A loop tryptophan was the most distinctive residue of the site on 5-formyltetrahydrofolate cyclo-ligase from Brevibacterium, and all three binding loops (CDRs) of the starting nanobody converged on it.

Target: MNTGEAVPKAQLRADVRARRASHLEAPDTARRTAQDALTAQVSALVDARQPAVVVGYASLPGEPSLDTALERLIDARVPVLLPTTRKGEPLLLGQVTGPLDELPRGTWDIREPHYPLTTPEALADSPAHGTFLVLVPGLAYDAHGVRLGNGGGFYDRTFGPQGLLADTRHAALRARLEFVGVCWDAERTGTLPRADWDLAVGSVLTETGLHTVSSTT

Starting binder: QVQLQESGGGLVQAGGSLRLSCTYSGQTFDIYAMGWFRQAPGKERETVATILRKNGRTQYADAVKGRFTISRDNAKDTVYLEMNSLKPEDTAVYYCASAYLGGGIPAFENWGQGTQVTVSS

All structures and outcomes were computed predictions, with no affinity measurements behind them. Numbering runs sequentially along each chain, not by an antibody scheme.

## Candidate 1: M34V, L101V

In the binder, CDR1 Met34 made no lasting contact, while the backbone of CDR3 Leu101 hydrogen-bonded to target Arg17. Built from the starting design, this candidate was predicted to bind far more strongly, and both mutations were kept.

Val34 remained outside the interface. Val101 retained the bond and added packing against target Leu60, while binder Arg57 bonded to the backbone of target Arg105. Compact valine may have fitted better, although neither mutation was tested alone.

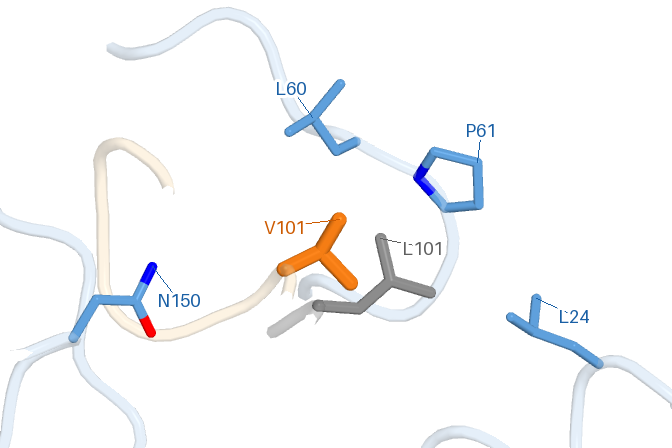
L101V, with the old side chain gray, the new orange, and target Leu24, Leu60, Pro61 and Asn150 blue. These views use one predicted model apiece and draw its polar contacts as dashes; the text counts only contacts that most of the models share.

## Candidate 2: D30S

Asp30 in CDR1 only grazed target Arg17, Ala18 and Ala21. D30S tended to worsen predicted binding and was set aside. Serine rested against Arg17, but removing a negative charge near that arginine may have cost some attraction.

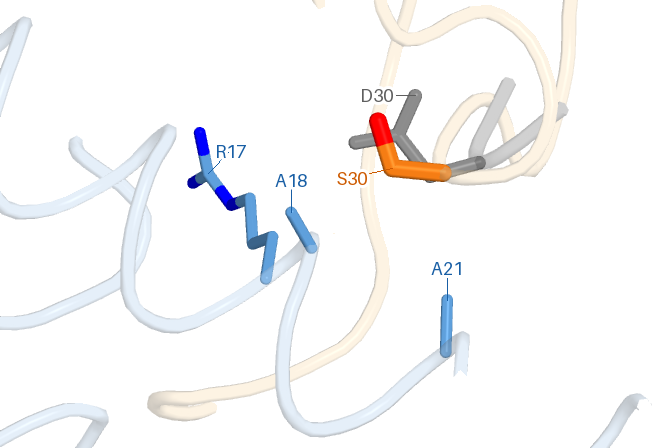
D30S beside target Arg17, Ala18 and Ala21.

## Candidate 3: G102F

The backbone of binder Gly102 hydrogen-bonded to target Asn150. G102F within CDR3 strongly disfavored modelled binding. The ring lay against target Pro137, Gly138, Gly149 and Asn150, but binder Gly103 and Gly104 lost their backbone bonds to Asn150, suggesting that its bulk displaced the loop.

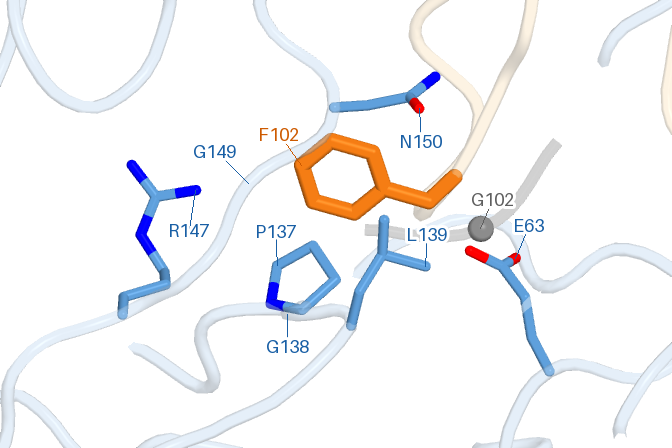
G102F beside target Pro137, Gly138, Gly149 and Asn150.

## Candidate 4: F29L

Phe29 in CDR1 lay against target Ala18 and Ala21. Versus the best design so far, F29L was predicted to bind about equally well and was not adopted. Leucine touched target Glu25 instead, and binder Gly104 lost its bond to target Asn150. The aromatic ring appeared dispensable.

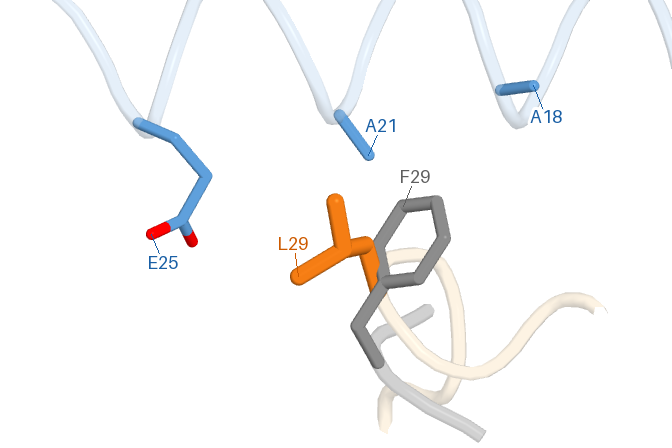
F29L with target Ala18, Ala21 and Glu25.

## Candidate 5: L52D, P106K, F108Y

Binder Leu52, Pro106 and Phe108 all touched target Trp108; the leucine also met target Asp109, and the proline target Leu60 and Ile110. Swapping in these mutations left a far weaker predicted binder.

No reliable binding arrangement emerged. Charges around the tryptophan, including an acid near Asp109, were plausibly unfavorable, but individual effects could not be separated.

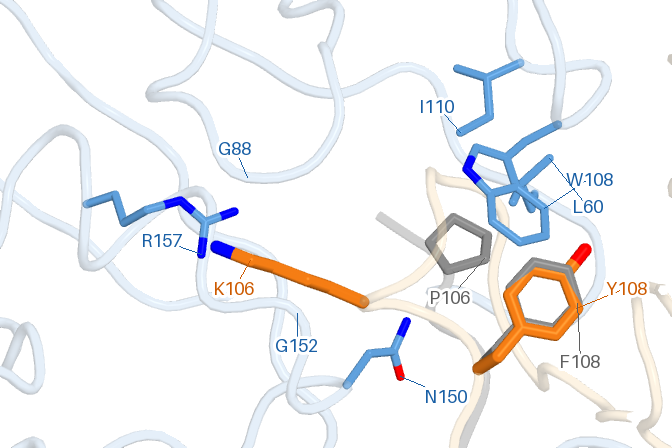
P106K and F108Y laid onto the earlier design's pose, near target Leu60, Trp108 and Ile110.

## Candidate 6: F29G, D30S, P106V

Binder Phe29 contacted target Ala18 and Ala21, which binder Asp30 brushed along with Arg17. Binder Pro106 met target Leu60, Trp108 and Ile110. Built from the best design so far, this candidate was the stronger binder in prediction, and all three mutations were carried forward.

Gly29 made no stable contact, Ser30 met target Arg17, and Val106 held only target Trp108. Nearby contacts rearranged: binder Tyr32 moved its packing from that tryptophan to target Ile110, binder Thr50 reached the tryptophan, and binder Gln59 bonded to the backbone of target Thr107. Because D30S alone had been unfavorable, its companions probably offset or altered its effect.

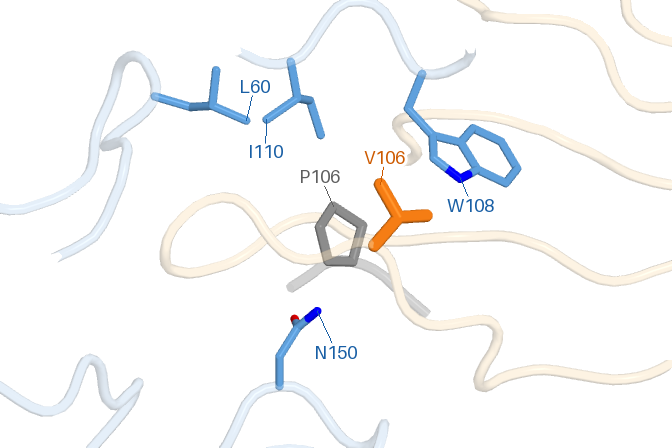
P106V with target Leu60, Trp108 and Ile110.

## Candidate 7: Y100G, F108Y

Binder Tyr100 lay against target Arg17, its backbone bonded to target Asn150, and binder Phe108 touched target Trp108. Together the mutations tended to worsen computed binding greatly.

Tyr108 retained the tryptophan contact, but Gly100 scarcely reached Arg17, and CDR2 lost bonds to target Gly106 and Thr107. Glycine may have removed support and loosened CDR3, although the added hydroxyl could also have mattered.

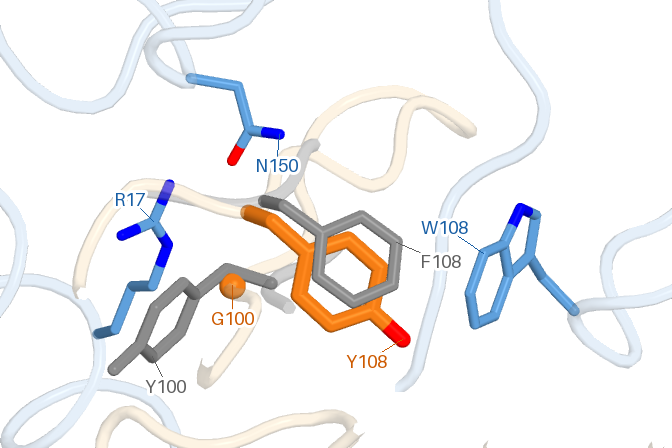
Y100G and F108Y with target Arg17, Trp108 and Asn150.

## Candidate 8: R57S

Binder Arg57 formed a salt bridge with target Asp109 and bonded to the backbone of target Gly106. R57S within CDR2 had a roughly neutral influence on predicted binding, and arginine stayed.

Serine made no persistent contact, while binder Tyr32 regained packing on target Trp108 and binder Glu109 reached target Ala10. These may have compensated, or the salt bridge contributed little.

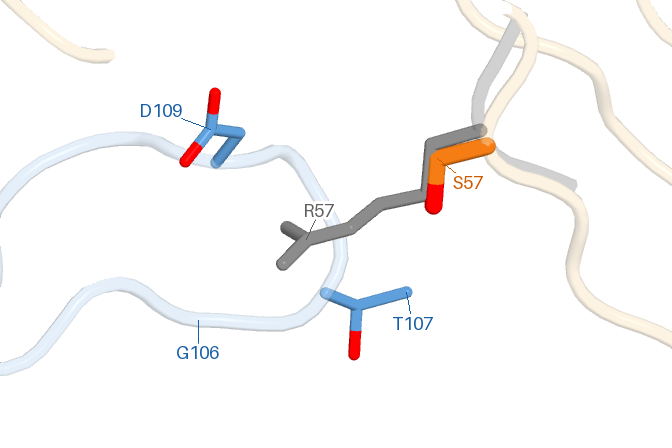
R57S with target Gly106, Thr107 and Asp109.

## Candidate 9: G102N, G103K, F108L

In CDR3, Gly102 skimmed target Glu63 and Asn150, the Gly103 backbone bonded to that glutamate, and Phe108 met target Trp108. Versus the best design so far, this candidate was expected to bind far more weakly.

The binder shifted. Asn102 bonded to target Arg20, but Lys103 brought a like charge near that arginine, and Leu108 left the tryptophan. Repulsion and lost aromatic packing were both plausible causes.

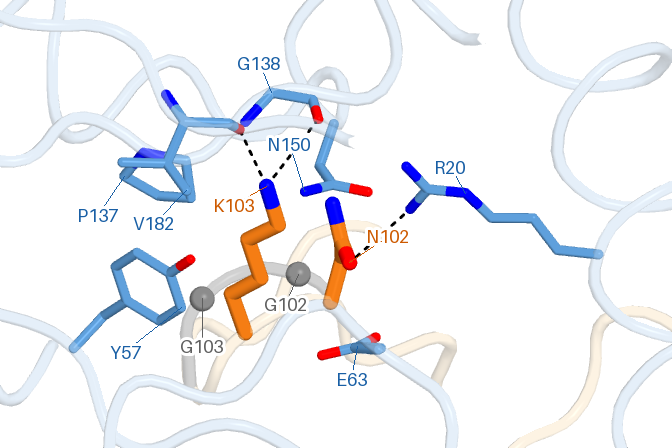
G102N and G103K near target Arg20, Glu63 and Asn150.

## Candidate 10: G102T

Binder Gly102 still made only glancing contact with target Glu63 and Asn150. Swapping in G102T gave a stronger predicted binder, which became the best design so far.

Threonine nestled against target Pro137, Gly138, Leu139 and Asn150 and hydrogen-bonded to the last. Binder Tyr32 also gained contacts with target Leu60 and Asp109. Unlike phenylalanine, this small polar side chain apparently filled the space without crowding the loop.

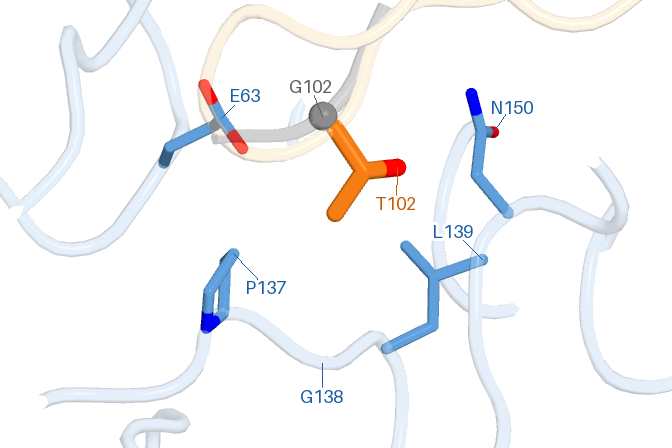
G102T with target Pro137, Gly138, Leu139 and Asn150.

## Candidate 11: Y100E, G104H

Binder Tyr100 engaged target Arg17 and Asn150, and binder Gly104 shared a backbone hydrogen bond with target Ala58. Built from candidate 10, this variant was modelled as a far weaker binder.

Glu100 formed a salt bridge with Arg17, and His104 reached target Pro83, Leu91 and Tyr155, but the backbone bonds at both positions disappeared. The new contacts probably could not repay a disturbed loop fit.

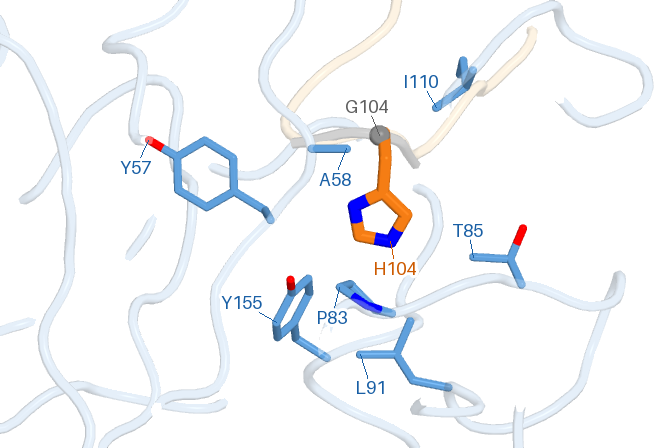
G104H near target Ala58, Pro83, Leu91 and Tyr155.

## Candidate 12: V101L, T102I, E109D

In CDR3, Val101 touched target Leu60 and Ile110, Thr102 bonded to target Asn150, and Glu109 formed salt bridges with target Arg13 and Arg17. The combination tended to worsen predicted binding sharply.

Leu101 and Ile102 preserved the packing, but isoleucine lacked the hydrogen bond, and the binder's shorter Asp109 reached only Arg17. These polar losses may have been responsible.

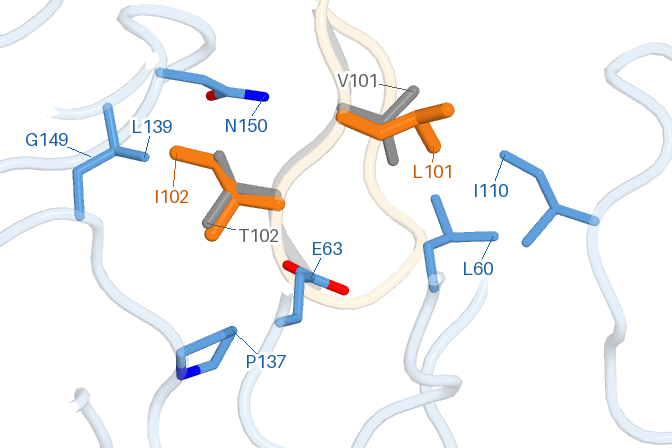
V101L and T102I with target Leu60, Ile110, Pro137 and Asn150.

## Candidate 13: R57S, Y100I, G104D

Binder Arg57 contacted target Gly106 and Asp109, Tyr100 met target Arg17 and Asn150, and Gly104 bonded to target Ala58. These mutations within the binding loops heavily disfavored computed binding.

The binder could not be placed with confidence. Since R57S had earlier been neutral, the CDR3 mutations were likelier causes, perhaps through burial of the aspartate's charge.

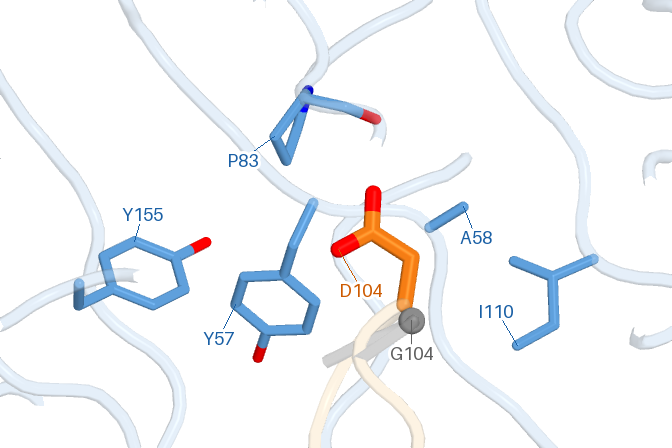
G104D near target Tyr57, Ala58, Pro83 and Tyr155.

## Candidate 14: Q59Y, T102Y, G103F

Binder Gln59, Thr102 and Gly103 hydrogen-bonded to target Thr107, Asn150 and Glu63, respectively. Versus the best design so far, this candidate was a much weaker predicted binder.

Both tyrosines packed without those bonds, while Phe103 kept its backbone bond and pressed against target Tyr57, Pro64 and Pro137. Adjacent rings may have overfilled the space around CDR3.

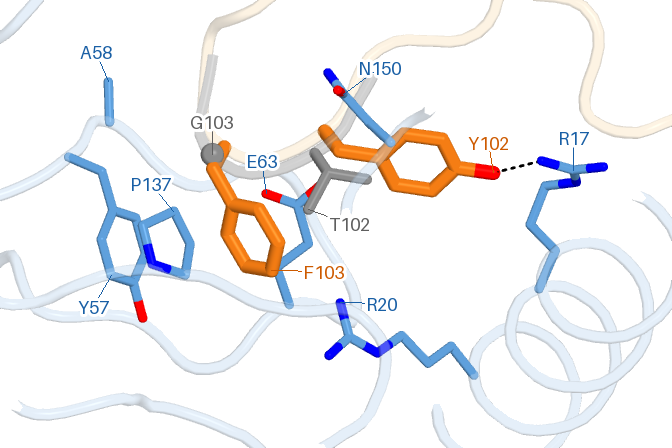
T102Y and G103F near target Arg17, Tyr57, Glu63 and Asn150.

## Candidate 15: T50N, V106D, A107G

Binder Thr50 and Val106 flanked target Trp108, and binder Ala107 touched target Asn150. Introducing these mutations left the binder far weaker in prediction. No dependable pose was found. As in candidate 5, a charge beside the tryptophan was a possible but unisolated cause.

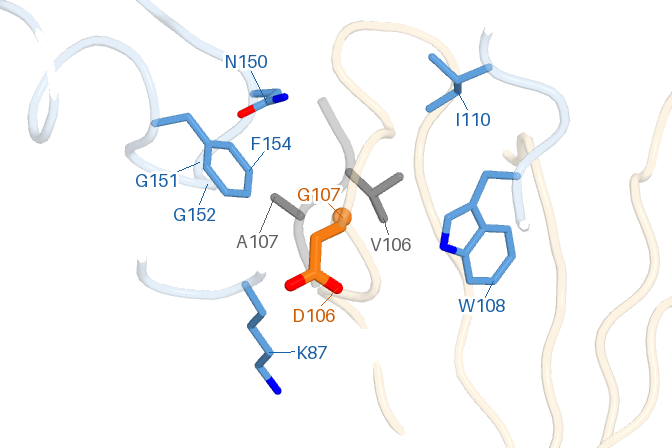
V106D and A107G near target Trp108, Ile110 and Asn150.

## Candidate 16: Y32L

Tyr32 in CDR1 lay against target Leu60 and Ile110 and bonded to the backbones of target Trp108 and Asp109. Y32L was built from the best design so far and was predicted to bind more weakly.

Leucine touched only Trp108, and binder Tyr100 and Thr102 lost their bonds to target Asn150. Tyrosine's reach and hydroxyl probably both mattered.

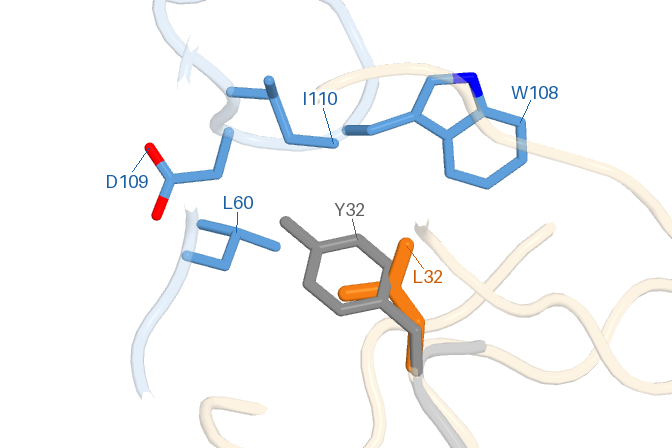
Y32L with target Leu60, Trp108, Asp109 and Ile110.

## Candidate 17: Q59N, T102Y

Binder Gln59 bonded to target Thr107, and binder Thr102 to target Asn150. This pair of mutations tended to worsen modelled binding.

The shorter Asn59 still touched Thr107 but lost the bond. Tyr102 kept threonine's packing and bonded to target Arg147 and the Asn150 backbone. Either the lost bond or tyrosine's bulk could have outweighed these additions.

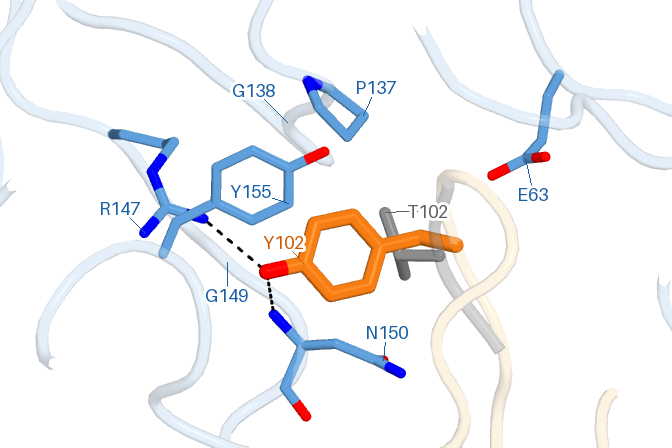
T102Y near target Pro137, Arg147 and Asn150.

## Candidate 18: S30G, Y100W, T102H

Binder Ser30 and Tyr100 rested on target Arg17, while binder Thr102 bonded to target Asn150. These mutations within CDR1 and CDR3 disfavored predicted binding.

Gly30 merely brushed target Ala21, Trp100 preserved tyrosine's contacts, and His102 exchanged the Asn150 bond for bonds to target Arg20, Glu63 and Gly138. The contacts did not clearly explain the decline.

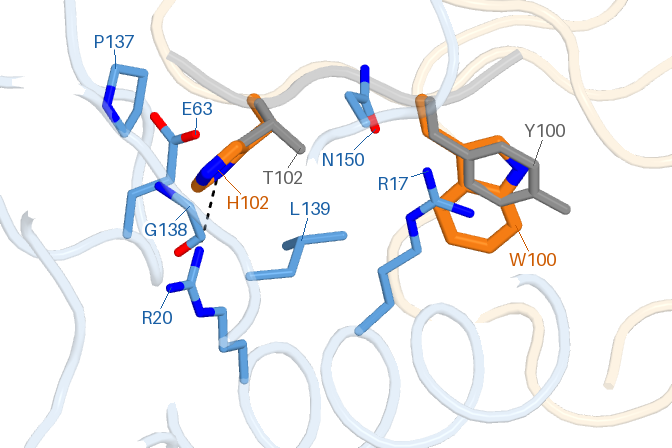
Y100W and T102H near target Arg17, Arg20, Glu63 and Asn150.

## What the predictions favored

Candidate 10 was best overall, carrying F29G, D30S, M34V, L101V, G102T and P106V, and was predicted to bind far better than the starting design.

Final binder: QVQLQESGGGLVQAGGSLRLSCTYSGQTGSIYAVGWFRQAPGKERETVATILRKNGRTQYADAVKGRFTISRDNAKDTVYLEMNSLKPEDTAVYYCASAYVTGGIVAFENWGQGTQVTVSS

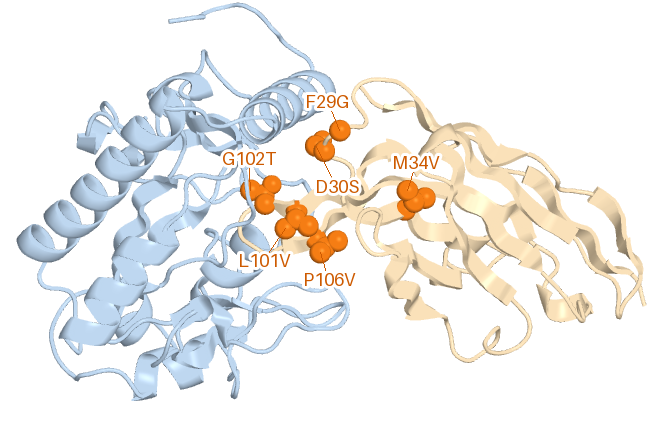
The final complex, with the target pale blue, the binder pale orange, and side chains differing from the start as orange spheres.

The predictions favored uncharged packing around target Trp108, supplied by binder Thr50, Leu52, Val106 and Phe108. Beside it, they favored a hydrogen-bonding tyrosine at binder position 32 and, less certainly, valine at 101, both against target Leu60 and Ile110.

In CDR3, the preferred arrangement was small, polar threonine at 102 against target Asn150, followed by glycines whose backbones bonded to target Glu63 and Ala58. Binder Tyr100 and Glu109 supplied packing and negative charge toward the target's helical arginines, although neither was mutated alone. Binder positions 29 and 57 were more tolerant.

The predictions disfavored bulk at binder positions 102 to 104, charges facing the tryptophan, and positive charge near target Arg20, mostly on the evidence of combined mutations. Added contacts generally failed to help when existing CDR3 hydrogen bonds were lost.